Researcher: A tryptophan on a strand marks this site on our target, a WYL domain-containing protein from Bacillota.

The target sequence is: MKISDIQYAILNKHVISFYYFNSELRKSEREIEPLRLVFKSHAWYIVGHCRDREEIRIFRLSRIKHLKVTEETFERELSSDYLLTSECKEECNFPVLKLKFSTEIAHRLYDEFQEDQVCLCDDGNYYVTVQYELNNWTFNYLLSFGKYVEIIEPEIARTMLKERAADIVKIYM

The starting minibinder, 69 residues long, is: MEDEDIRIEFLFELFNGERELVVLSPKDGEEFMEFLEEYEKNGRLIPMSKVFRKYLKKAKSVRIYFRRN

Co-folded model of the target and the binder:
């Protein structure tokens, strides 16, 4: 896949076709109107209007194979503001994580989240809800808080963080 | 030469929710495209450039715009 083809297609409004592999390794052929390139959760995504679904979707770049720029053009434009919200439907799974932070790390929360994202609750702890892919960046980011963060949900994310911490301990045993 | 009319813009969304717009020079734009090609080939490392690295510690996400001058 040539990244320059993606740049060309976005700039000149050409429809692209490719095979897309979901998290279960199922292949599907997709045809999209590519609108924007996005970096999020340390992965690259193409945002585009999916012609099969007739709606805007987000595609992980690493799951795209055999990308071709077609001769067909489109006129659709994407508003500069609306895709920073979670209004786009994702072709990849971004589970909702509920995070609990102890007071010792509060100063960092206000540097890294807006005040309306952080809930200081009656128990004296701070709660934040995020939608992150369960990837290396997410767990490395959470580990950067040390013992001052706990994943409340989902259980699979709690287990994955626990296993990573156990692997670190094993290096020093 | 052939890409002189194209500029690349980064719109960073910072962890504190603020947004910062960066317009890349042609040289920085070429550097970015080279890094992105290497990222795709290797599949593991995020691209690093002088402009992009400045924001890595602060950025939640970045939107990439391709514009004609």
């Amino acid at each position: 896949m040539k990244i320059s083809d993606i740049q060309y297609a976005i700039l000149n409004k050409h429809v692209i076709s490719f095979y897309y592999f979901n998290s279960e390794l199922r292949k599907s052929e997709r045809e999209i109107e590519p609108l924007r390139l996005v970096f999020k959760s340390h992965a690259w995504y193409i945002v585009g209007h999916c012609r099969d679904r007739e709606e805007i979707r987000i595609f992980r770049l690493s799951r795209i194979k055999h990308l071709k720029v077609t001769e067909e053009t489109f006129e659709r434009e994407l508003s500069s503001d609306y895709l920073l919200t979670s209004e786009c439907k994702e072709e990849c799974n971004f589970p909702v994580l509920k995070l609990k932070f102890s007071t010792e790390i509060a100063h960092r929360l206000y540097d890294e989240f807006q005040e309306d994202q952080v809930c200081l609750c009656d128990d004296g702890n701070y709660y934040v809800t995020v939608q992150y892919e369960l990837n290396n960046w997410t767990f490395n980011y959470l580990l950067s808080f040390g013992k001052y963060v706990e994943i409340i949900e989902p259980e699979i994310a709690r287990t994955m963080l626990k296993e990573r911490a156990a692997d670190i301990v094993k290096i020093y045993m | 030469m052939e890409d002189e009319d194209i500029r690349i813009e980064f719109l960073f969304e910072l962890f504190n929710g603020e947004r910062e717009l960066v317009v890349l020079s042609p040289k920085d734009g070429e550097e970015f495209m080279e890094f992105l090609e290497e990222y795709e080939k290797n599949g593991r490392l995020i691209p690093m450039s002088k402009v992009f690295r400045k924001y890595l510690k602060k950025a939640k996400s970045v939107r990439i715009y391709f514009r004609r001058n």

How do they meet?

Modeller: Every structure and binding outcome here is computed, and nothing is measured. The binder's third strand pairs with a target strand, V62 and I64 forming backbone hydrogen bonds with target F39 and L37. Its first helix covers target I3, Q7 and that tryptophan, W44.

Researcher: What does K57R, in the binder's second helix, do?

Modeller: Predicted binding is essentially unchanged, so the starting design remains the current lead. Arginine reaches target D111 where lysine has no steady partner, but brings no clear benefit.

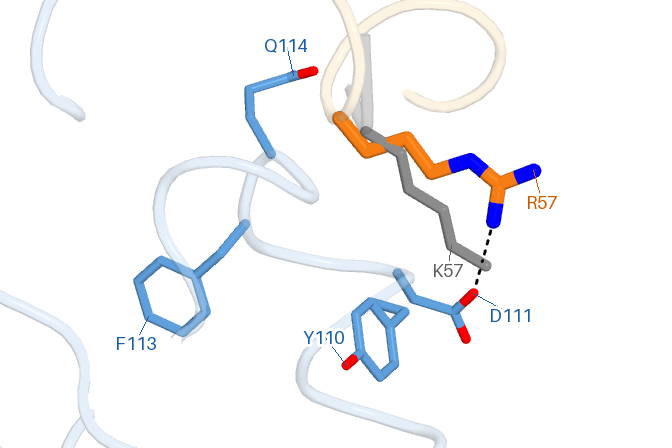
K57R near target D111 and Q114, with the old side chain gray, the new one orange and target residues blue. Each close-up shows one of several predicted models, with close polar atoms joined by dashes; the text counts only contacts that most of the models share.

Researcher: And N42T in the first helix, with S61Q in the third strand?

Modeller: This mutant is predicted to bind more tightly and becomes the current lead. S61 touches only target K40, while the longer glutamine also reaches L83 and L84 and hydrogen-bonds to the L84 backbone. Binder position 42 has no steady contact either way, so glutamine is the likelier contributor, though the changes are not separated.

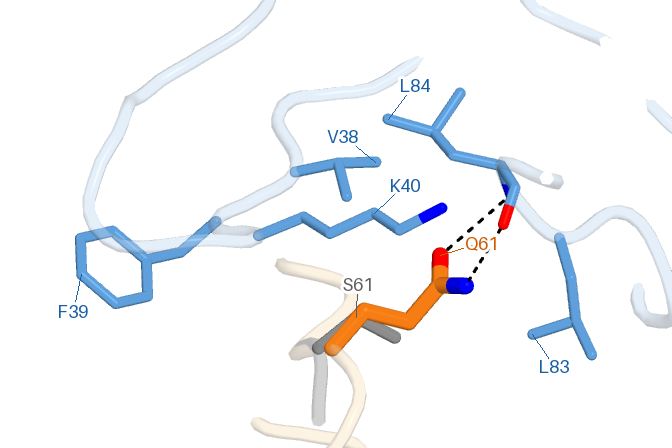
S61Q beside target K40, L83 and L84.

Researcher: What about L56M in the second helix, plus R67Y in the third strand?

Modeller: The pair is predicted to bind more weakly and is dropped. Position 56 still rests on target F39, and 67 still only grazes target L11. Binder R63 loses target L83 while binder L45 gains target W137, but the contacts offer no clear cause.

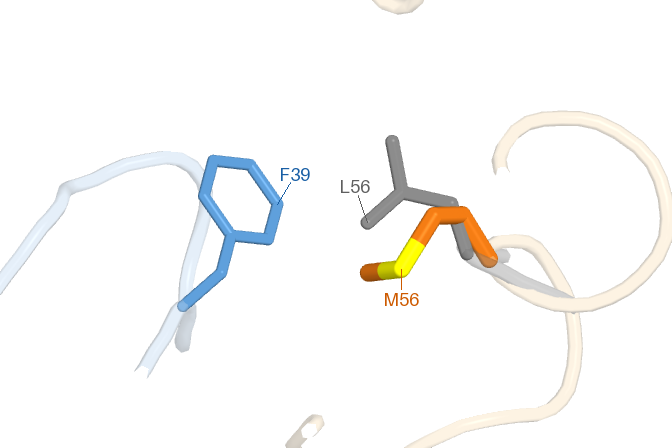
L56M beside target F39.

Researcher: Suppose the strand takes Q61K and V62M together.

Modeller: It is predicted to bind far more weakly, with no reliable placement on the target. Lysine would put a positive charge beside target K40, and methionine might disturb the pairing with target F39, since it favors strands less than valine. Either could be responsible.

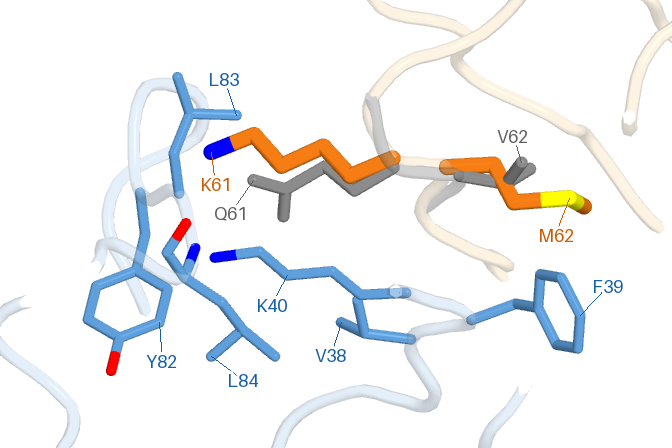
Q61K and V62M overlaid on the earlier pose, near target F39, K40 and L84.

Researcher: How does Y65F, further along that strand, fare?

Modeller: Tighter binding is predicted, and the change is kept. The ring stays against target R36 and now also lies against S80. Removing the hydroxyl may let it settle more snugly there.

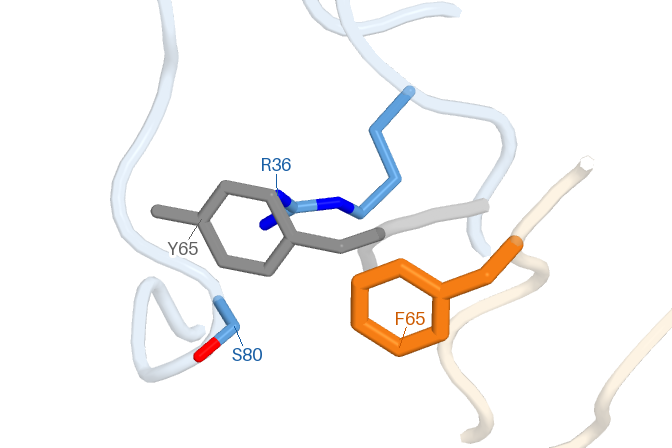
Y65F with target R36 and S80.

Researcher: And V62I, a slightly larger branched residue?

Modeller: The prediction is about level, so valine stays. Isoleucine preserves the backbone bond to target F39 and adds packing against it, but the binder shifts, gaining some contacts and losing others. These may cancel out.

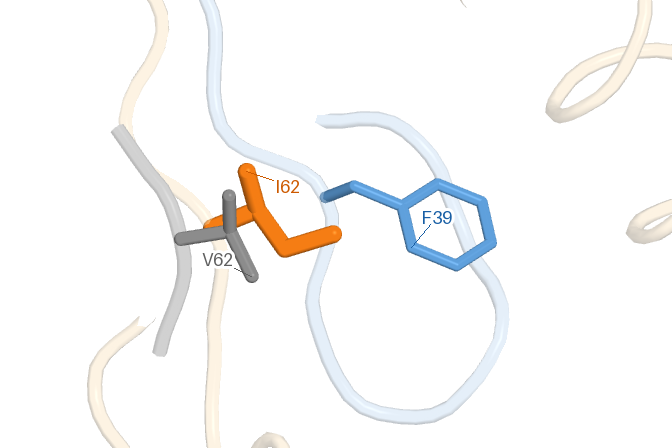
V62I beside target F39.

Researcher: What if V62I comes with I64R?

Modeller: That mutant is predicted to bind far more weakly, and its docking is uncertain. Since V62I alone is neutral, I64R is implicated. I64 sits against target L37 and W44, a hydrophobic patch that probably cannot accommodate a long, charged side chain.

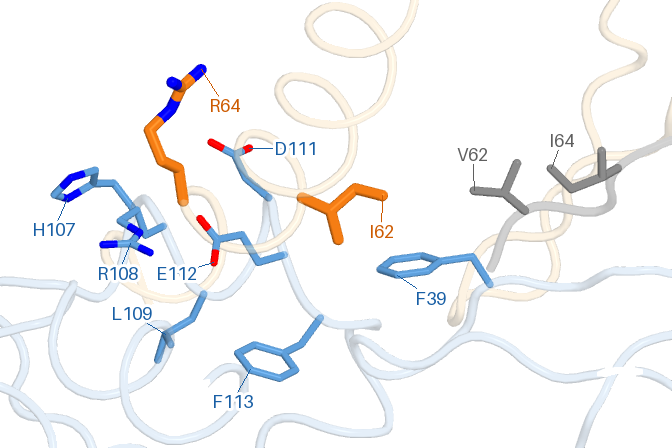
I64R and V62I overlaid on the earlier pose, with target F39, R108 and E112.

Researcher: What about reverting with F65Y while adding F66M?

Modeller: Predicted binding falls sharply, leaving no trustworthy pose. An earlier lead docks with Y65, so the collapse points to F66M. F66 lies against target Q7 and I10, and a flexible methionine may not replace that broad ring.

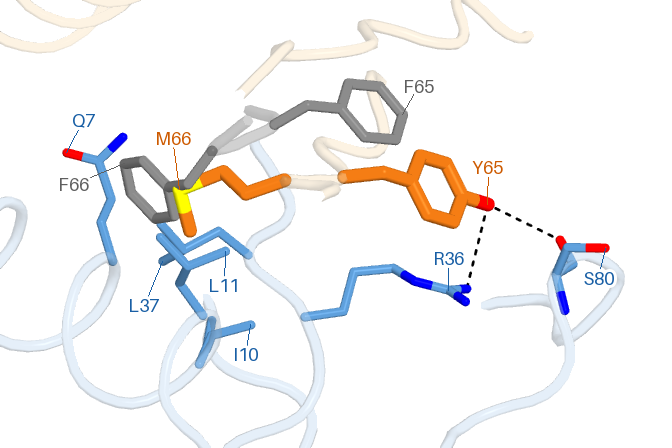
F66M and F65Y with target Q7, I10, R36 and S80.

Researcher: And F15H, in a binder loop, with V62M?

Modeller: This pair is expected to bind far more weakly. Histidine keeps the contact with target Q114 and adds D116, while methionine retains the backbone bond to target F39 and leans against it. The contacts do not explain the loss. Both mutants carrying V62M fare badly, but neither isolates it.

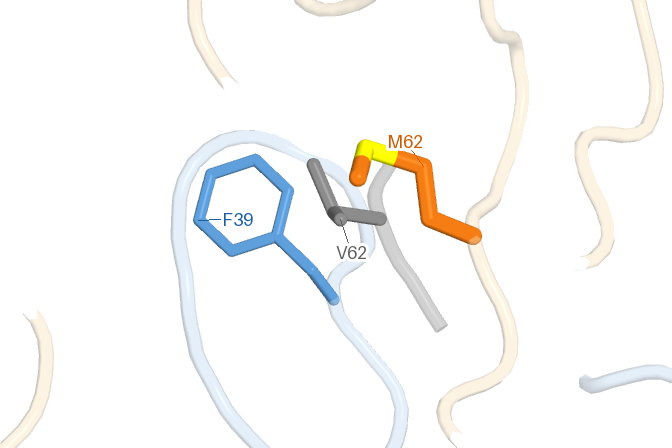
V62M beside target F39.

Researcher: Does a negative charge from Q61E matter?

Modeller: It makes little difference to predicted binding, and glutamine stays. Glutamate keeps the contacts with target V38, K40, L83 and L84, including the backbone bond, and adds hydrogen bonds to T85. The shared length and ability to accept a hydrogen bond may be what counts.

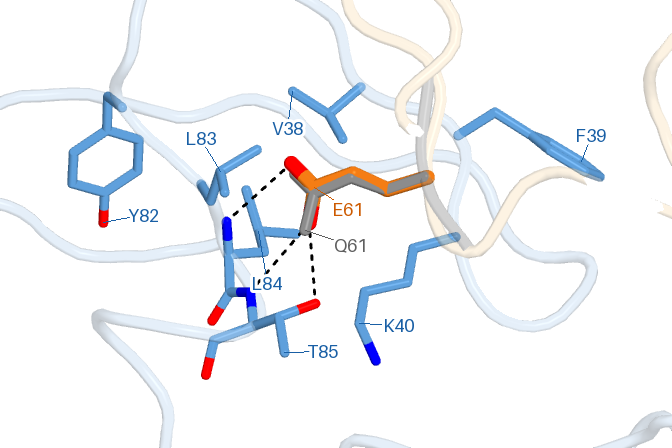
Q61E among target K40, L83, L84 and T85.

Researcher: What happens with I8L, in the binder's first strand?

Modeller: Far weaker binding is predicted, with no dependable arrangement of the complex. I8 only brushes target Q7, so direct contact explains little. Its branched shape may support the binder's own fold.

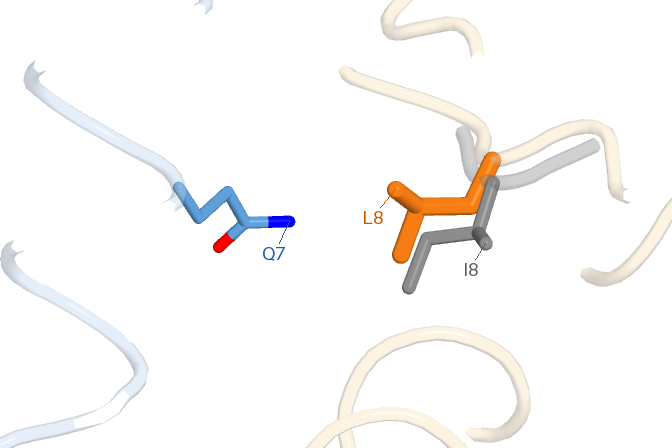
I8L overlaid on the earlier pose, near target Q7.

Researcher: And I8E at the same position?

Modeller: It too is predicted to bind far more weakly and cannot be placed with confidence. Burying a charge could be costly, but leucine also fails, suggesting that the position needs isoleucine's shape as well as its hydrophobicity.

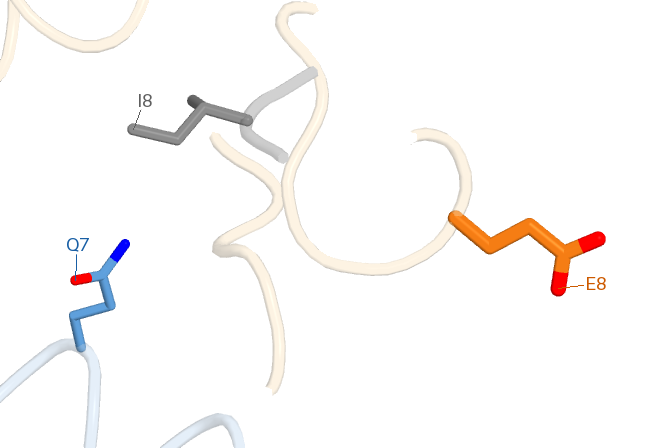
I8E overlaid on the earlier pose, near target Q7.

Researcher: How about M33L in the first helix?

Modeller: The mutant is predicted to bind more weakly, so methionine stays. M33 touches target I3 and Q7, whereas leucine touches I3 and W44. The binder shifts, and its F32 loses target W44. Leucine's branching may fit this arrangement less well.

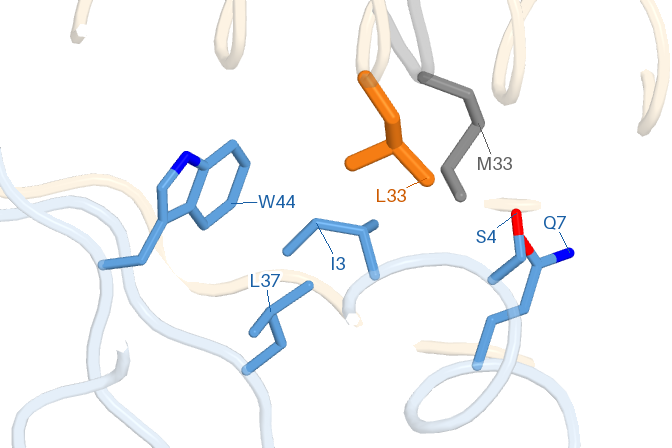
M33L among target I3, Q7 and W44.

Researcher: What if K57R is combined with the reversion Q61S?

Modeller: Modelled binding weakens. Serine keeps only target K40, giving up V38, L83 and L84, while binder R57 finds no steady partner and the pose moves. K57R is neutral in the starting design, so the shorter reach at 61 is the likelier cause.

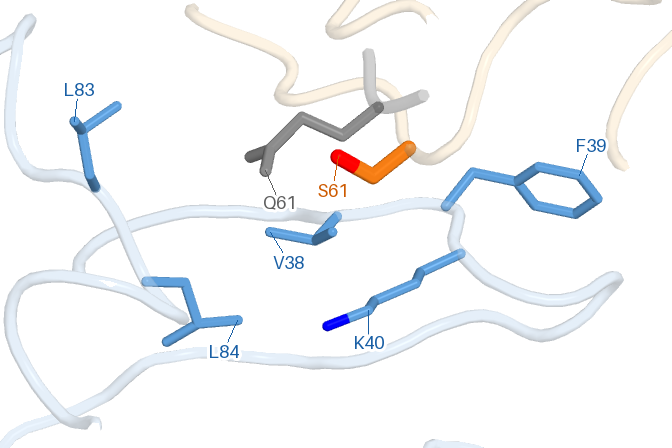
Q61S near target V38, K40, L83 and L84.

Researcher: And the loop change N16L together with Q61Y?

Modeller: They are predicted to make it bind far more weakly, with no convincing pose. Binder N16 has no steady target contact, while Q61 fits among target V38, K40, L83 and L84. A bulky ring may crowd that space, though the loop change could also contribute.

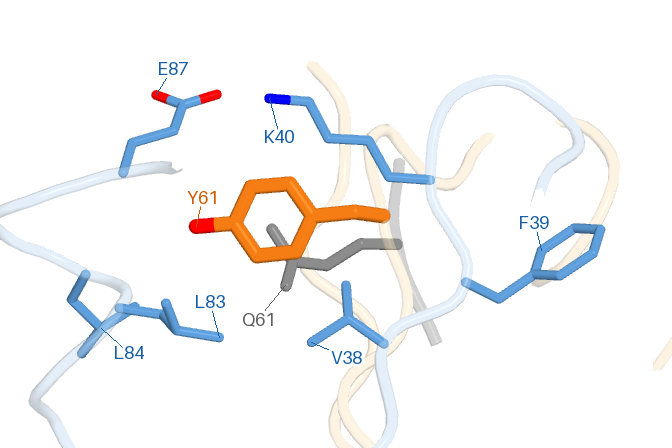
Q61Y near target V38, K40, L83 and L84.

Researcher: What does R63H do in the pairing strand?

Modeller: It is predicted to bind more tightly and becomes the current lead. Arginine touches target R36 and L83 and bonds to the S80 backbone. Histidine trades that bond for one to target R36 and adds packing against V38 and Y82. A compact, mostly neutral ring plausibly suits a positively charged neighbor better.

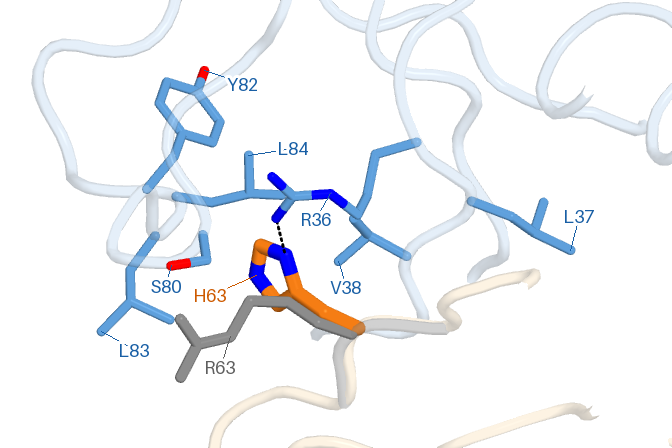
R63H among target R36, V38, Y82 and L83.

Researcher: And P26K in the first helix, with K60S in the third strand?

Modeller: Predicted binding tightens, and both changes are carried forward. K26 just grazes target Q7, where proline has no steady contact, and position 60 remains marginal near target K40 and S41. The pose shifts: binder E30 hydrogen-bonds to target Q7, binder M33 moves from Q7 to target W44, and binder L36 gains target F39, although binder F32 loses W44. The benefit may come from that reseating, and neither change can take sole credit.

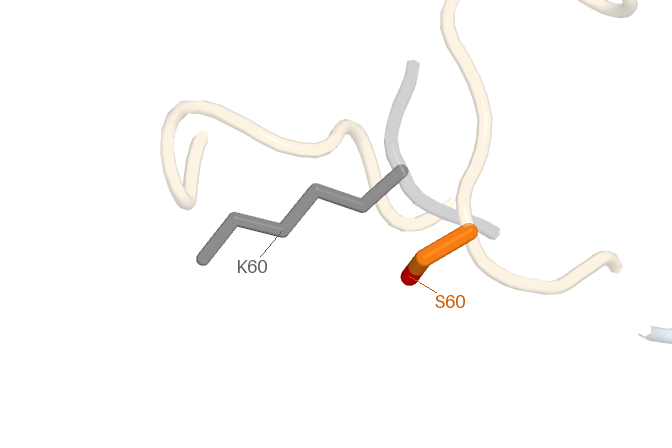
K60S, with no target residue close enough to be drawn.

Researcher: What about H63Q with R68T, both in the third strand?

Modeller: This mutant is predicted to bind more weakly and is set aside. Glutamine still bonds to target R36 but loses V38, Y82 and L83. Threonine loses the hydrogen bond to target N12 and scarcely reaches L11. Either loss could matter.

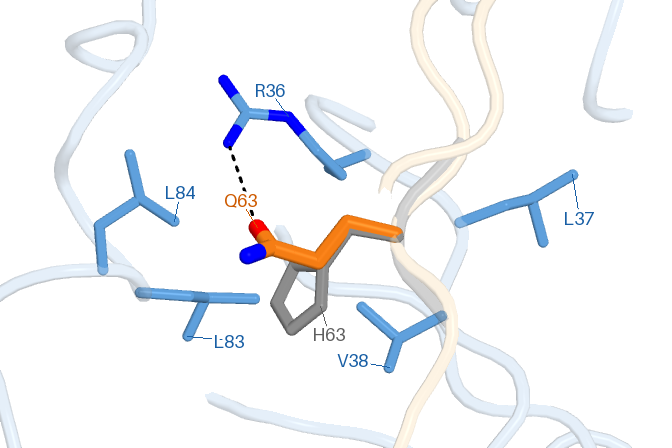
H63Q near target R36, V38 and L83.

Researcher: Which design comes out best overall?

Modeller: The one carrying P26K, N42T, K60S, S61Q, R63H and Y65F. It is predicted to bind far more tightly than the start, with a confidently modelled interface.

Its sequence is: MEDEDIRIEFLFELFNGERELVVLSKKDGEEFMEFLEEYEKTGRLIPMSKVFRKYLKKASQVHIFFRRN

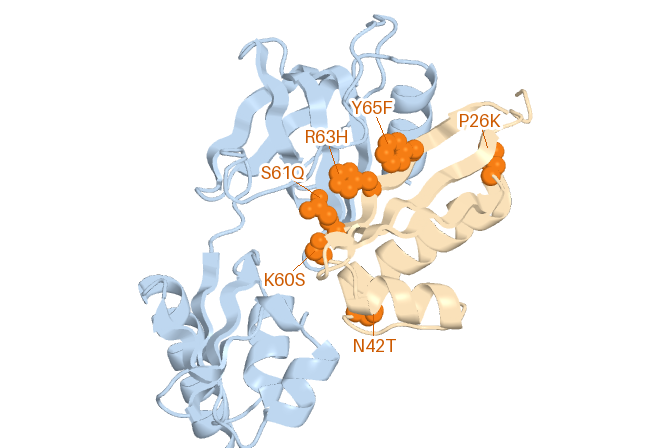
The final complex, with the target pale blue, the binder pale orange and side chains that differ from the start as orange spheres.

Researcher: So what does this target want from a binder?

Modeller: The predictions favor a strand that pairs with target L37 and F39 through branched hydrophobic residues, valine or isoleucine at 62 and isoleucine at 64. Along it, they favor glutamine or glutamate at 61 to reach the target L84 backbone, histidine at 63 and phenylalanine at 65 beside target R36, and phenylalanine at 66 against target Q7 and I10. Binder R68 reaches target N12, while the first helix covers target W44 with M33 and L36 and bonds to target Q7 through E30.

They disfavor arginine at 64, methionine at 66, leucine at 33, and leucine or glutamate in place of binder I8. Methionine at 62 and serine, lysine or tyrosine at 61 also look risky, though that evidence comes from paired changes.